Designing a nanobody against a bacterial DsrE family protein

Target, a DsrE family protein from bacteria: MDKLLIVWSTAEIEVAKKMVLLYSSVILPRGYWDQAHLMIWGPSAKLLAENKVLQEIVAQVKATGVALSCCVVCSDEYGVTEKLASLGIDMIHTGELLTGALKEDWKVITF

Starting binder, a 123-residue nanobody: DVQLVESGGGLVQPGGSLRLSCAASGFTISDAYMGWFRQAPGKEREFIGGIEEGSDTTYYAVSVKGRFTISRDNSKNTLYLQMNSLRPEDTAVYYCAARIPDSGRPGFYTLYWGQGTLVTVSS

In silico complex, binder last:
Amino acid sequence: MDKLLIVWSTAEIEVAKKMVLLYSSVILPRGYWDQAHLMIWGPSAKLLAENKVLQEIVAQVKATGVALSCCVVCSDEYGVTEKLASLGIDMIHTGELLTGALKEDWKVITF
Amino acid sequence: DVQLVESGGGLVQPGGSLRLSCAASGFTISDAYMGWFRQAPGKEREFIGGIEEGSDTTYYAVSVKGRFTISRDNSKNTLYLQMNSLRPEDTAVYYCAARIPDSGRPGFYTLYWGQGTLVTVSS
């Protein structure tokens, strides 16, 4: 069982769009991974909440079965928690998720 | 034990219709995101469409929008894919998938896959 956790932290739009979200959108459809999770952690939360183009791409990622979560502490500090939750993103304390993935058999990549 | 069993595949002529079923056991389908994927011989797997947990909100790939319809019957715990106006390029093995939250582990999910059912569209 090949499992991937993608940690998306960057607020750099081109990296978010052309690397993070592009890869996230194809990995389950193309069969590269059996399970995948996109975890939003850091200034990426603010970027996503403010950018409708990225929000549309995230909806495409979600539609393919990739699980989405966001650090609720980060989103609270930016004032964007309600907005991100409305996009269907699971607003959680991400420390347990990251720690569990790193200690278990998930591959973890951070952007 | 979570299981997804697809059925309803077969040979159909262009312009025809088929309905695929995905019988689910071990969970309640309305509690999970569920989706349909397909893989043609020698091609990458392709997302077809999905339905959100707890709602009737559906998504469709551009290649099938307007021709395919996803629905579920909660009383039979079964997901459906109605395929109309079928074309030779719709020939593929069709897979059902379910994303189910792991109990007691915030943020963790397991994505389960069915074994697939073959649809062949040919003159």
């Amino acid at each position: 069982m090949d499992k991937l956790l993608i940690v998306w932290s960057t607020a750099e739009i081109e990296v978010a769009k052309k690397m993070v979200l592009l890869y996230s959108s194809v990995i389950l459809p193309r069969g590269y991974w059996d399970q995948a999770h996109l975890m939003i952690w850091g200034p990426s939360a603010k970027l996503l909440a403010e950018n409708k183009v990225l929000q549309e791409i995230v909806a495409q990622v979600k539609a393919t079965g990739v699980a989405l979560s966001c650090c609720v502490v980060c989103s609270d500090e930016y004032g964007v928690t309600e907005k991100l939750a409305s996009l269907g993103i699971d607003m959680i304390h991400t420390g347990e998720l990251l720690t569990g993935a790193l200690k278990e058999d998930w591959k973890v990549i951070t952007f | 034990d979570v299981q997804l069993v697809e059925s309803g595949g077969g040979l159909v002529q262009p312009g025809g219709s088929l309905r695929l079923s995905c019988a689910a056991s071990g969970f309640t389908i309305s509690d999970a995101y569920m989706g349909w994927f397909r893989q043609a011989p020698g091609k990458e797997r392709e997302f077809i469409g999905g339905i959100e947990e707890g709602s009737d909100t559906t998504y469709y790939a551009v290649s099938v929008k307007g021709r395919f319809t996803i629905s579920r019957d909660n009383s039979k715990n079964t997901l459906y894919l109605q395929m109309n106006s079928l074309r030779p390029e719709d020939t593929a093995v069709y897979y059902c998938a379910a994303r189910i939250p792991d109990s007691g582990r915030p943020g963790f999910y397991t994505l389960y896959w069915g074994q697939g059912t073959l649809v062949t569209v040919s003159s």

The site centers on the target's Lys62 to Ala67, where a helix runs through a loop into a strand. Binder Tyr33 (CDR1) and Arg99 (CDR3) hydrogen-bond to its backbone, while CDR2 and framework Phe47 meet the helix. CDR3 also reaches target Gln35, His37, Asp90, Leu97 and Glu104, and the framework covers target Pro29. Residues are numbered sequentially along each chain, without an antibody scheme.

All structures and binding effects here are computed, and none has been tested experimentally. Each round mutates the working design, meaning the best binder so far.

Round 1. What do Tyr33Leu and Phe108Ser do to the starting design?

Result: Predicted affinity falls. Tyr33 lay against target Ala63 and Gly65 and hydrogen-bonded to the Ala63 backbone, while Phe108 covered target Leu97 and Gly100. The variant cannot be placed reliably. Losing either ring could be responsible, and both mutations are discarded.

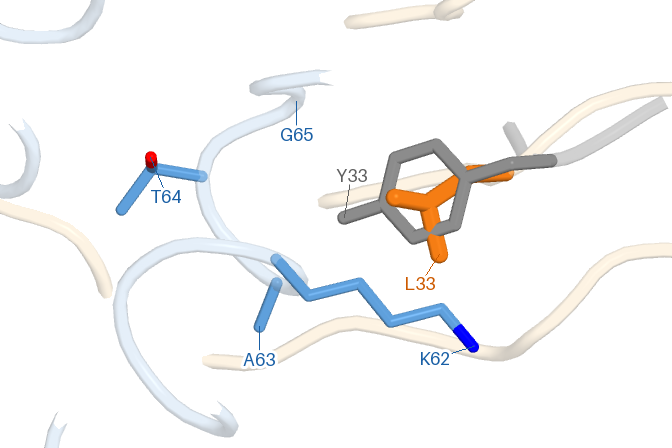
Tyr33Leu beside target Lys62 to Gly65, with the old side chain gray, the new one orange and target residues blue. Dashes in these pictures mark polar contacts in a single prediction; the description keeps to bonds found in a majority of the models.

Round 2. How does the starting design respond to Glu52Pro, Tyr109Phe and Thr110Lys?

Result: Predicted affinity rises sharply, and this becomes the working design. Position 52 trades a salt bridge with target Lys62 for proline packing against Lys62 and Ala63. Phe109 keeps target Ala67 but loses the His37 contact and the Asp90 hydrogen bond. Thr110 only grazed target Gln35, and Lys110 has no lasting partner.

Elsewhere, binder Tyr33 gains contact with target Thr64 and a hydrogen bond to the Gly65 backbone, binder Tyr59 reaches target Pro29, and some framework contacts with target Leu28 to Arg30 disappear. A closer fit at the helix end may explain the gain, though this round isolates no single mutation.

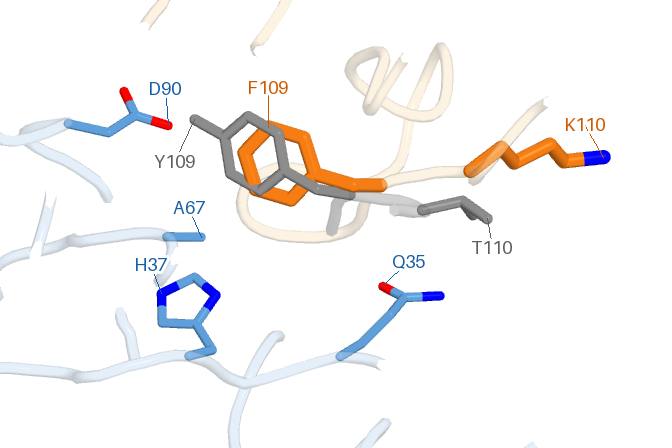
Tyr109Phe and Thr110Lys with target Gln35, His37, Ala67 and Asp90.

Round 3. What follows from Arg105Ile?

Result: Predicted affinity decreases greatly. Arg105 in CDR3 formed a salt bridge with target Glu104, which an uncharged isoleucine cannot make. That loss is a likely cause, although the variant's binding position is uncertain.

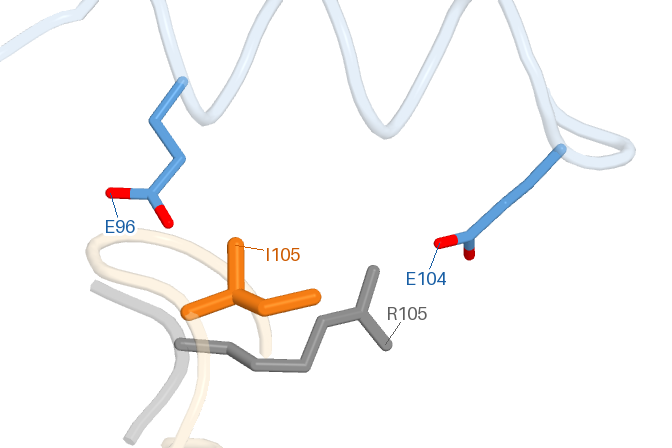
Arg105Ile overlaid on the earlier pose, near target Glu96 and Glu104.

Round 4. What happens with Ser103Pro and Phe109Tyr in CDR3?

Result: Predicted affinity increases, and both mutations are carried forward. Neither serine nor proline at 103 holds a target contact. Tyr109 rests on target Ala67 as phenylalanine did, without recovering its bond to Asp90. The contacts therefore do not explain the gain; proline might stiffen the loop, but either mutation could be responsible.

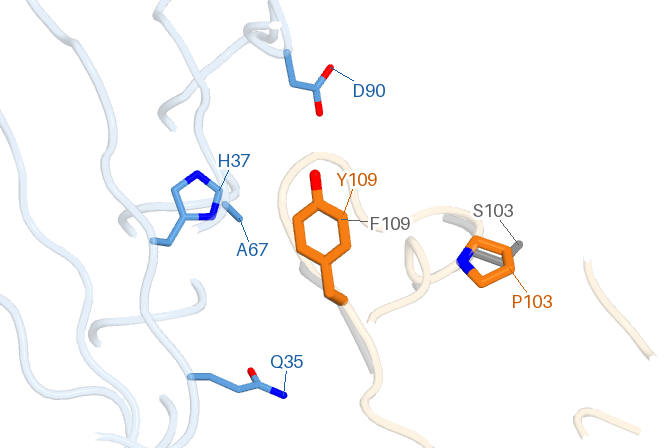
Phe109Tyr and Ser103Pro with target Gln35, His37, Ala67 and Asp90.

Round 5. How does Pro106Leu compare with the working design?

Result: There is a large fall in predicted affinity. Both residues lie against target Ile92, so the contacts offer no clear reason. Proline restricts the backbone, and it may hold CDR3 in a shape that leucine does not maintain.

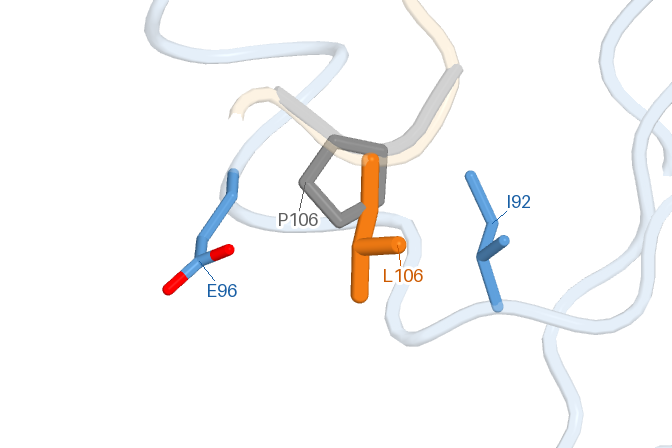
Pro106Leu near target Ile92 and Glu96.

Round 6. What is the effect of Tyr59Glu in CDR2?

Result: Predicted affinity falls steeply. Tyr59 spanned target Pro29, Ala63 and Thr64, whereas glutamate reaches only Ala63. A charged group probably suits this largely nonpolar patch less well than a broad ring does. A new contact between binder Leu111 and target Gln35 does not compensate.

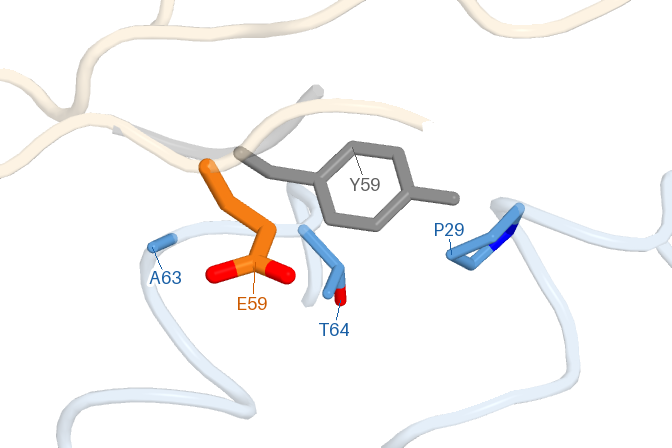
Tyr59Glu with target Pro29, Ala63 and Thr64.

Round 7. What does Arg105Glu do?

Result: Predicted affinity decreases sharply, and no dependable complex emerges. Arginine's salt bridge partner, target Glu104, would now face another negative charge. Repulsion may contribute, but neutral isoleucine also fared badly, so the missing arginine is the simpler shared explanation.

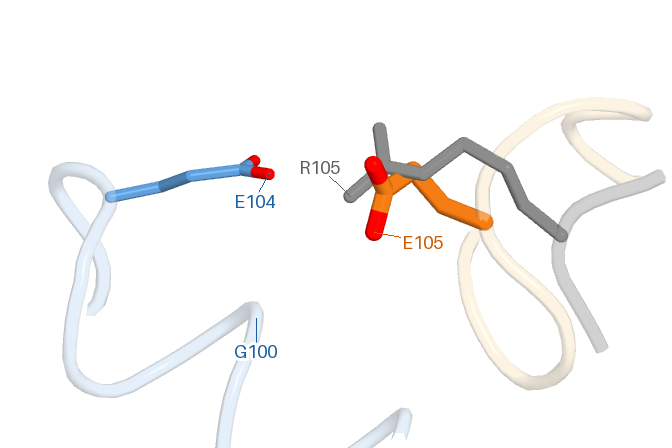
Arg105Glu overlaid on the earlier pose, near target Gly100 and Glu104.

Round 8. How does Tyr33Leu fare alone?

Result: The decrease in predicted affinity is large. Tyr33 covered target Ala63, Thr64 and Gly65 and hydrogen-bonded to the backbone of Ala63 and Gly65. The variant's contacts are unresolved, but leucine has neither a flat ring nor a side-chain donor, and this exposed backbone plausibly favors both.

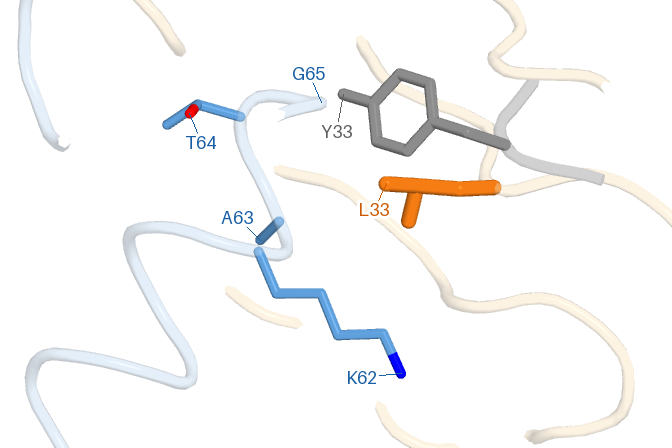
Tyr33Leu with target Lys62, Ala63, Thr64 and Gly65.

Round 9. What comes of combining Thr58Phe, Arg99Trp and Pro106Met?

Result: Predicted affinity falls far below that of the working design. Thr58 brushed target Ala63, Arg99 bonded to the target's Gly65 backbone and lay on Ala67, and Pro106 met target Ile92. With simultaneous changes and no trustworthy placement, crowding cannot be distinguished from lost bonding or altered loop shape.

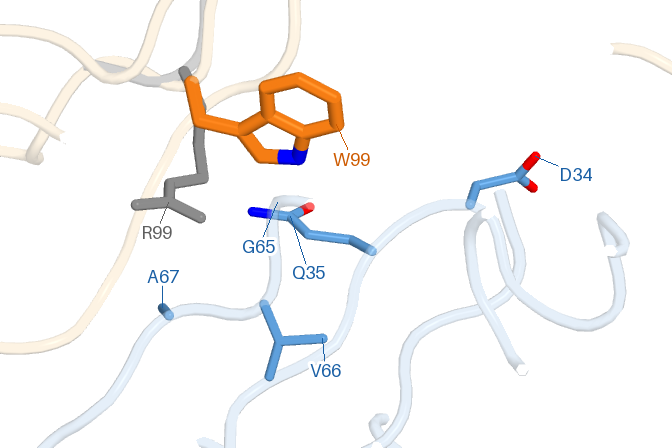
Arg99Trp with target Asp34, Gln35 and Gly65 to Ala67.

Round 10. What does Tyr33Trp change?

Result: Predicted affinity rises, and Trp33 joins the working design. It keeps the hydrogen bond to the target's Ala63 backbone and the packing against Thr64 and Gly65, while giving up the Gly65 bond and Ala63 packing. Binder Thr57 now meets target Ala59, and binder Arg99 bonds to the backbone of target Val66.

Unlike leucine, tryptophan offers both an aromatic face and a donor. The gain may come partly from how neighboring residues settle around the larger ring.

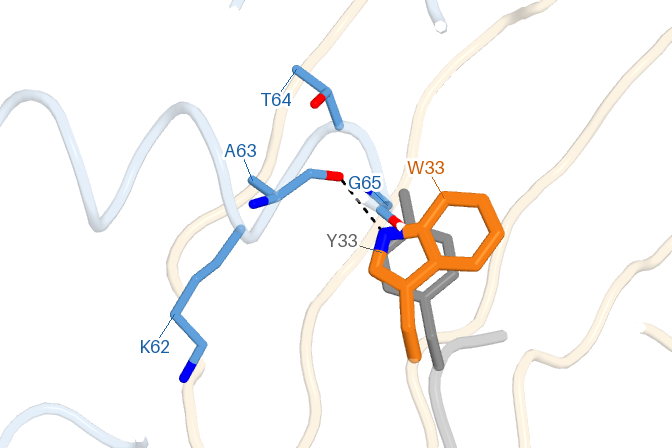
Tyr33Trp beside target Lys62 to Gly65.

Round 11. How do Trp33Asn and Ile51Tyr affect the design?

Result: Predicted affinity decreases greatly, with no settled binding arrangement. Asparagine can donate a hydrogen bond but offers little of the surface that Trp33 laid over target Thr64 and Gly65. Ile51 had only marginal contact with target Ala63, and tyrosine there might disturb CDR2. Either change could account for the loss.

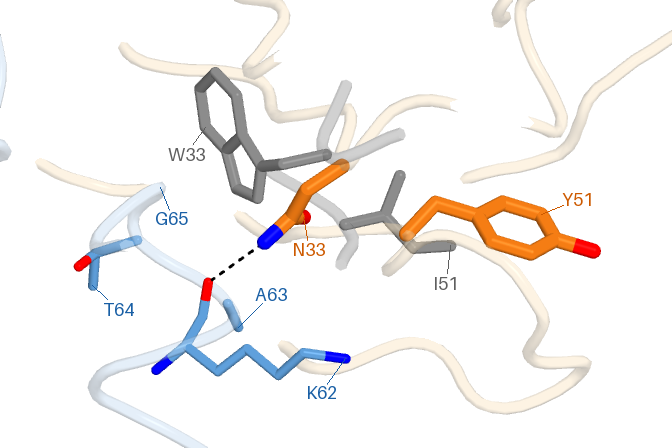
Trp33Asn and Ile51Tyr with target Lys62 to Gly65.

Round 12. What happens with Gly50Tyr in CDR2?

Result: A steep fall in predicted affinity follows. Gly50 sat just within reach of target Ala63. The variant cannot be positioned with confidence, but a bulky ring may simply have no room between the nanobody and the helix.

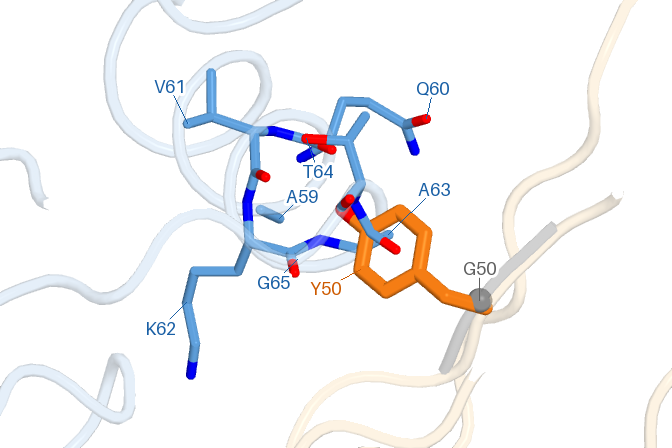
Gly50Tyr overlaid on the earlier pose, beside target Ala59 to Gly65.

Round 13. How does Tyr59His compare?

Result: Predicted affinity is essentially unchanged, and Tyr59 stays. Histidine retains target Ala63 and Thr64, loses Pro29 and adds a hydrogen bond to Gln60. The exchange seems roughly even. Taken with the glutamate variant, it suggests that a ring matters here more than tyrosine specifically.

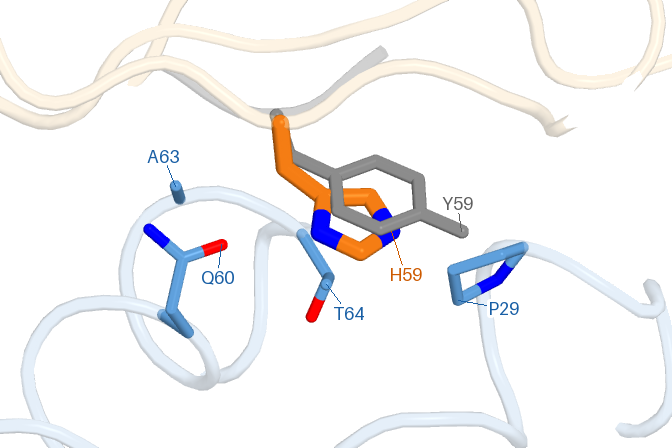
Tyr59His with target Pro29, Gln60, Ala63 and Thr64.

Round 14. What do Arg99Tyr and Pro106Met do together?

Result: Predicted affinity falls sharply, and the modeled complex is unreliable. Arg99 bonded to the backbone of target Gly65 and Val66 and rested on Ala67, a role that tyrosine is poorly shaped to copy. Pro106 only skimmed target Ile92 and Leu97, but replacing it alone was costly in round 5, so the loss cannot be assigned to position 99.

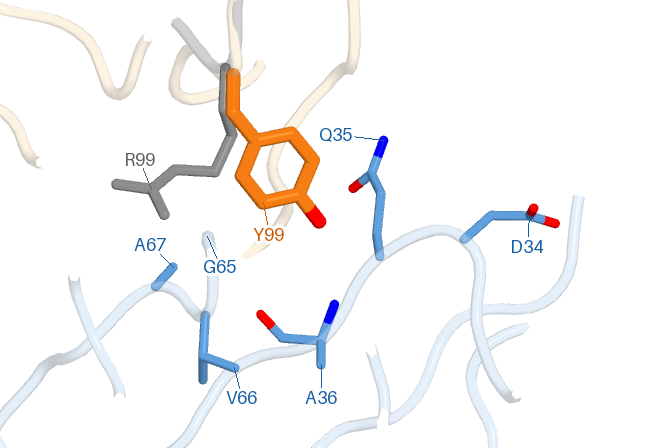
Arg99Tyr overlaid on the earlier pose, near target Asp34 to Ala36 and Gly65 to Ala67.

Round 15. What is the effect of Pro52Glu, which restores the starting residue?

Result: Predicted affinity decreases by a large margin. Proline's packing against target Lys62 and Ala63 disappears, and glutamate does not regain its original salt bridge. Binder Thr57 leaves target Ala59, and binder Tyr59 leaves target Pro29 and Thr64. Meanwhile, framework Phe37 and Arg45 pick up contacts with target Leu28, Pro29 and Gly31.

This single change shows that Pro52 matters in the working design, probably by seating CDR2 against the helix.

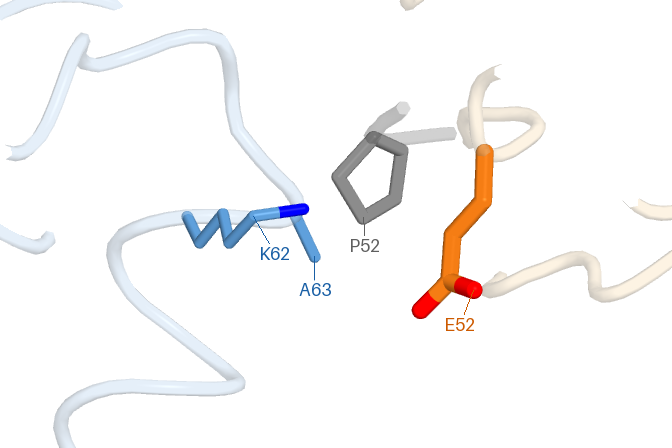
Pro52Glu beside target Lys62 and Ala63.

Round 16. How does the design respond to Glu53Leu and Gly107His?

Result: Predicted affinity falls greatly. Glu53 made glancing contact with target Lys62, and leucine finds no stable partner. His107 bonds to target Asp90 and touches Ile92, but the backbone hydrogen bond from Gly107 to target His37 is gone. That trade may be unfavorable, though position 53 could also contribute.

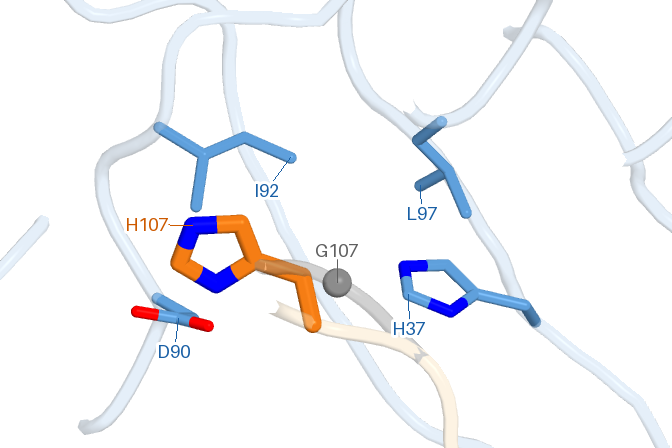
Gly107His with target His37, Asp90, Ile92 and Leu97.

Round 17. What follows from Gly107Leu alone?

Result: Predicted affinity decreases. Leucine gains packing against target Ile92, Glu96 and Leu97, yet the backbone bond to target His37 again disappears, as does the bond from binder Arg99 to target Val66. Glycine probably permits a close backbone approach that is worth more than the added side-chain contacts.

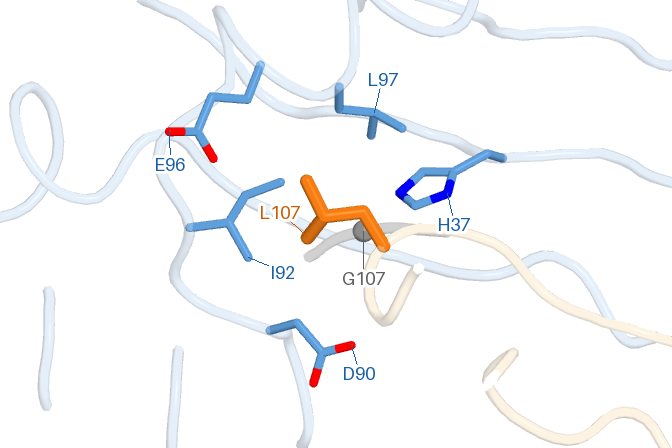
Gly107Leu with target His37, Asp90, Ile92, Glu96 and Leu97.

Round 18. What happens with Trp33Gln, Tyr109Glu and Leu111Tyr?

Result: Predicted affinity falls steeply, leaving the binder's placement in doubt. The mutations remove the rings that met target Ala63 to Gly65 and Ala67, and enlarge the residue lying against target Gln35. Losing Trp33 is a plausible cause given earlier rounds, but the effects are not separated.

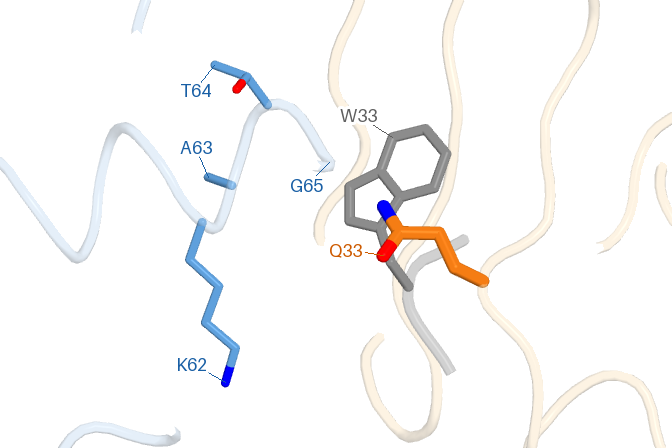
Trp33Gln beside target Lys62 to Gly65.

The best design overall comes from round 10 and differs from the start by Tyr33Trp, Glu52Pro, Ser103Pro and Thr110Lys. Its predicted affinity is far higher than the starting binder's, and its interface is modeled with confidence.

Final sequence: DVQLVESGGGLVQPGGSLRLSCAASGFTISDAWMGWFRQAPGKEREFIGGIPEGSDTTYYAVSVKGRFTISRDNSKNTLYLQMNSLRPEDTAVYYCAARIPDPGRPGFYKLYWGQGTLVTVSS

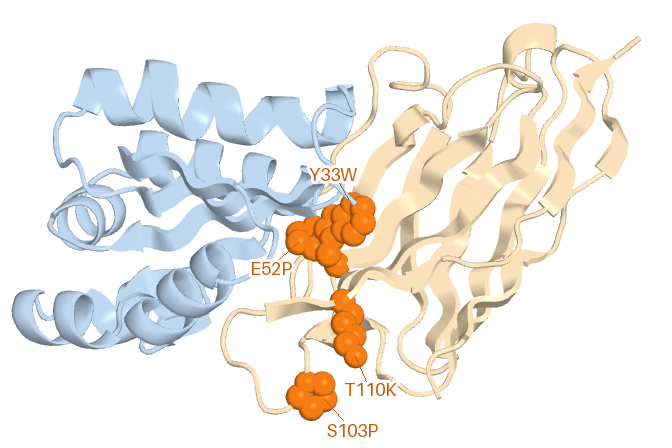
The final complex, with the target pale blue, the binder pale orange and side chains that differ from the start as orange spheres.

The predictions favor a binder that fits closely around the target's Lys62 to Gly65. At binder position 33, they favor an aromatic side chain able to donate a hydrogen bond, with tryptophan ahead of tyrosine. They also favor proline at 52, against target Lys62 and Ala63, and a ring at 59, where tyrosine and histidine perform similarly.

In CDR3, the predictions favor Arg105 opposite target Glu104, proline at 106, and glycine at 107 for its backbone bond to target His37. The best model also uses binder Arg99 to bond to the target backbone, with binder Phe47, Phe108, Tyr109 and Leu111 supplying packing. Their individual contributions were not isolated, nor were those of Pro103 and Lys110.

The changes to avoid, on these predictions, are a nonaromatic residue at binder position 33, glutamate at 52 or 59, loss of the positive charge at 105, replacement of Pro106, and bulk at Gly50 or Gly107. Extra contacts do not appear to pay when they displace a backbone hydrogen bond or loosen the fit of CDR2 against the helix.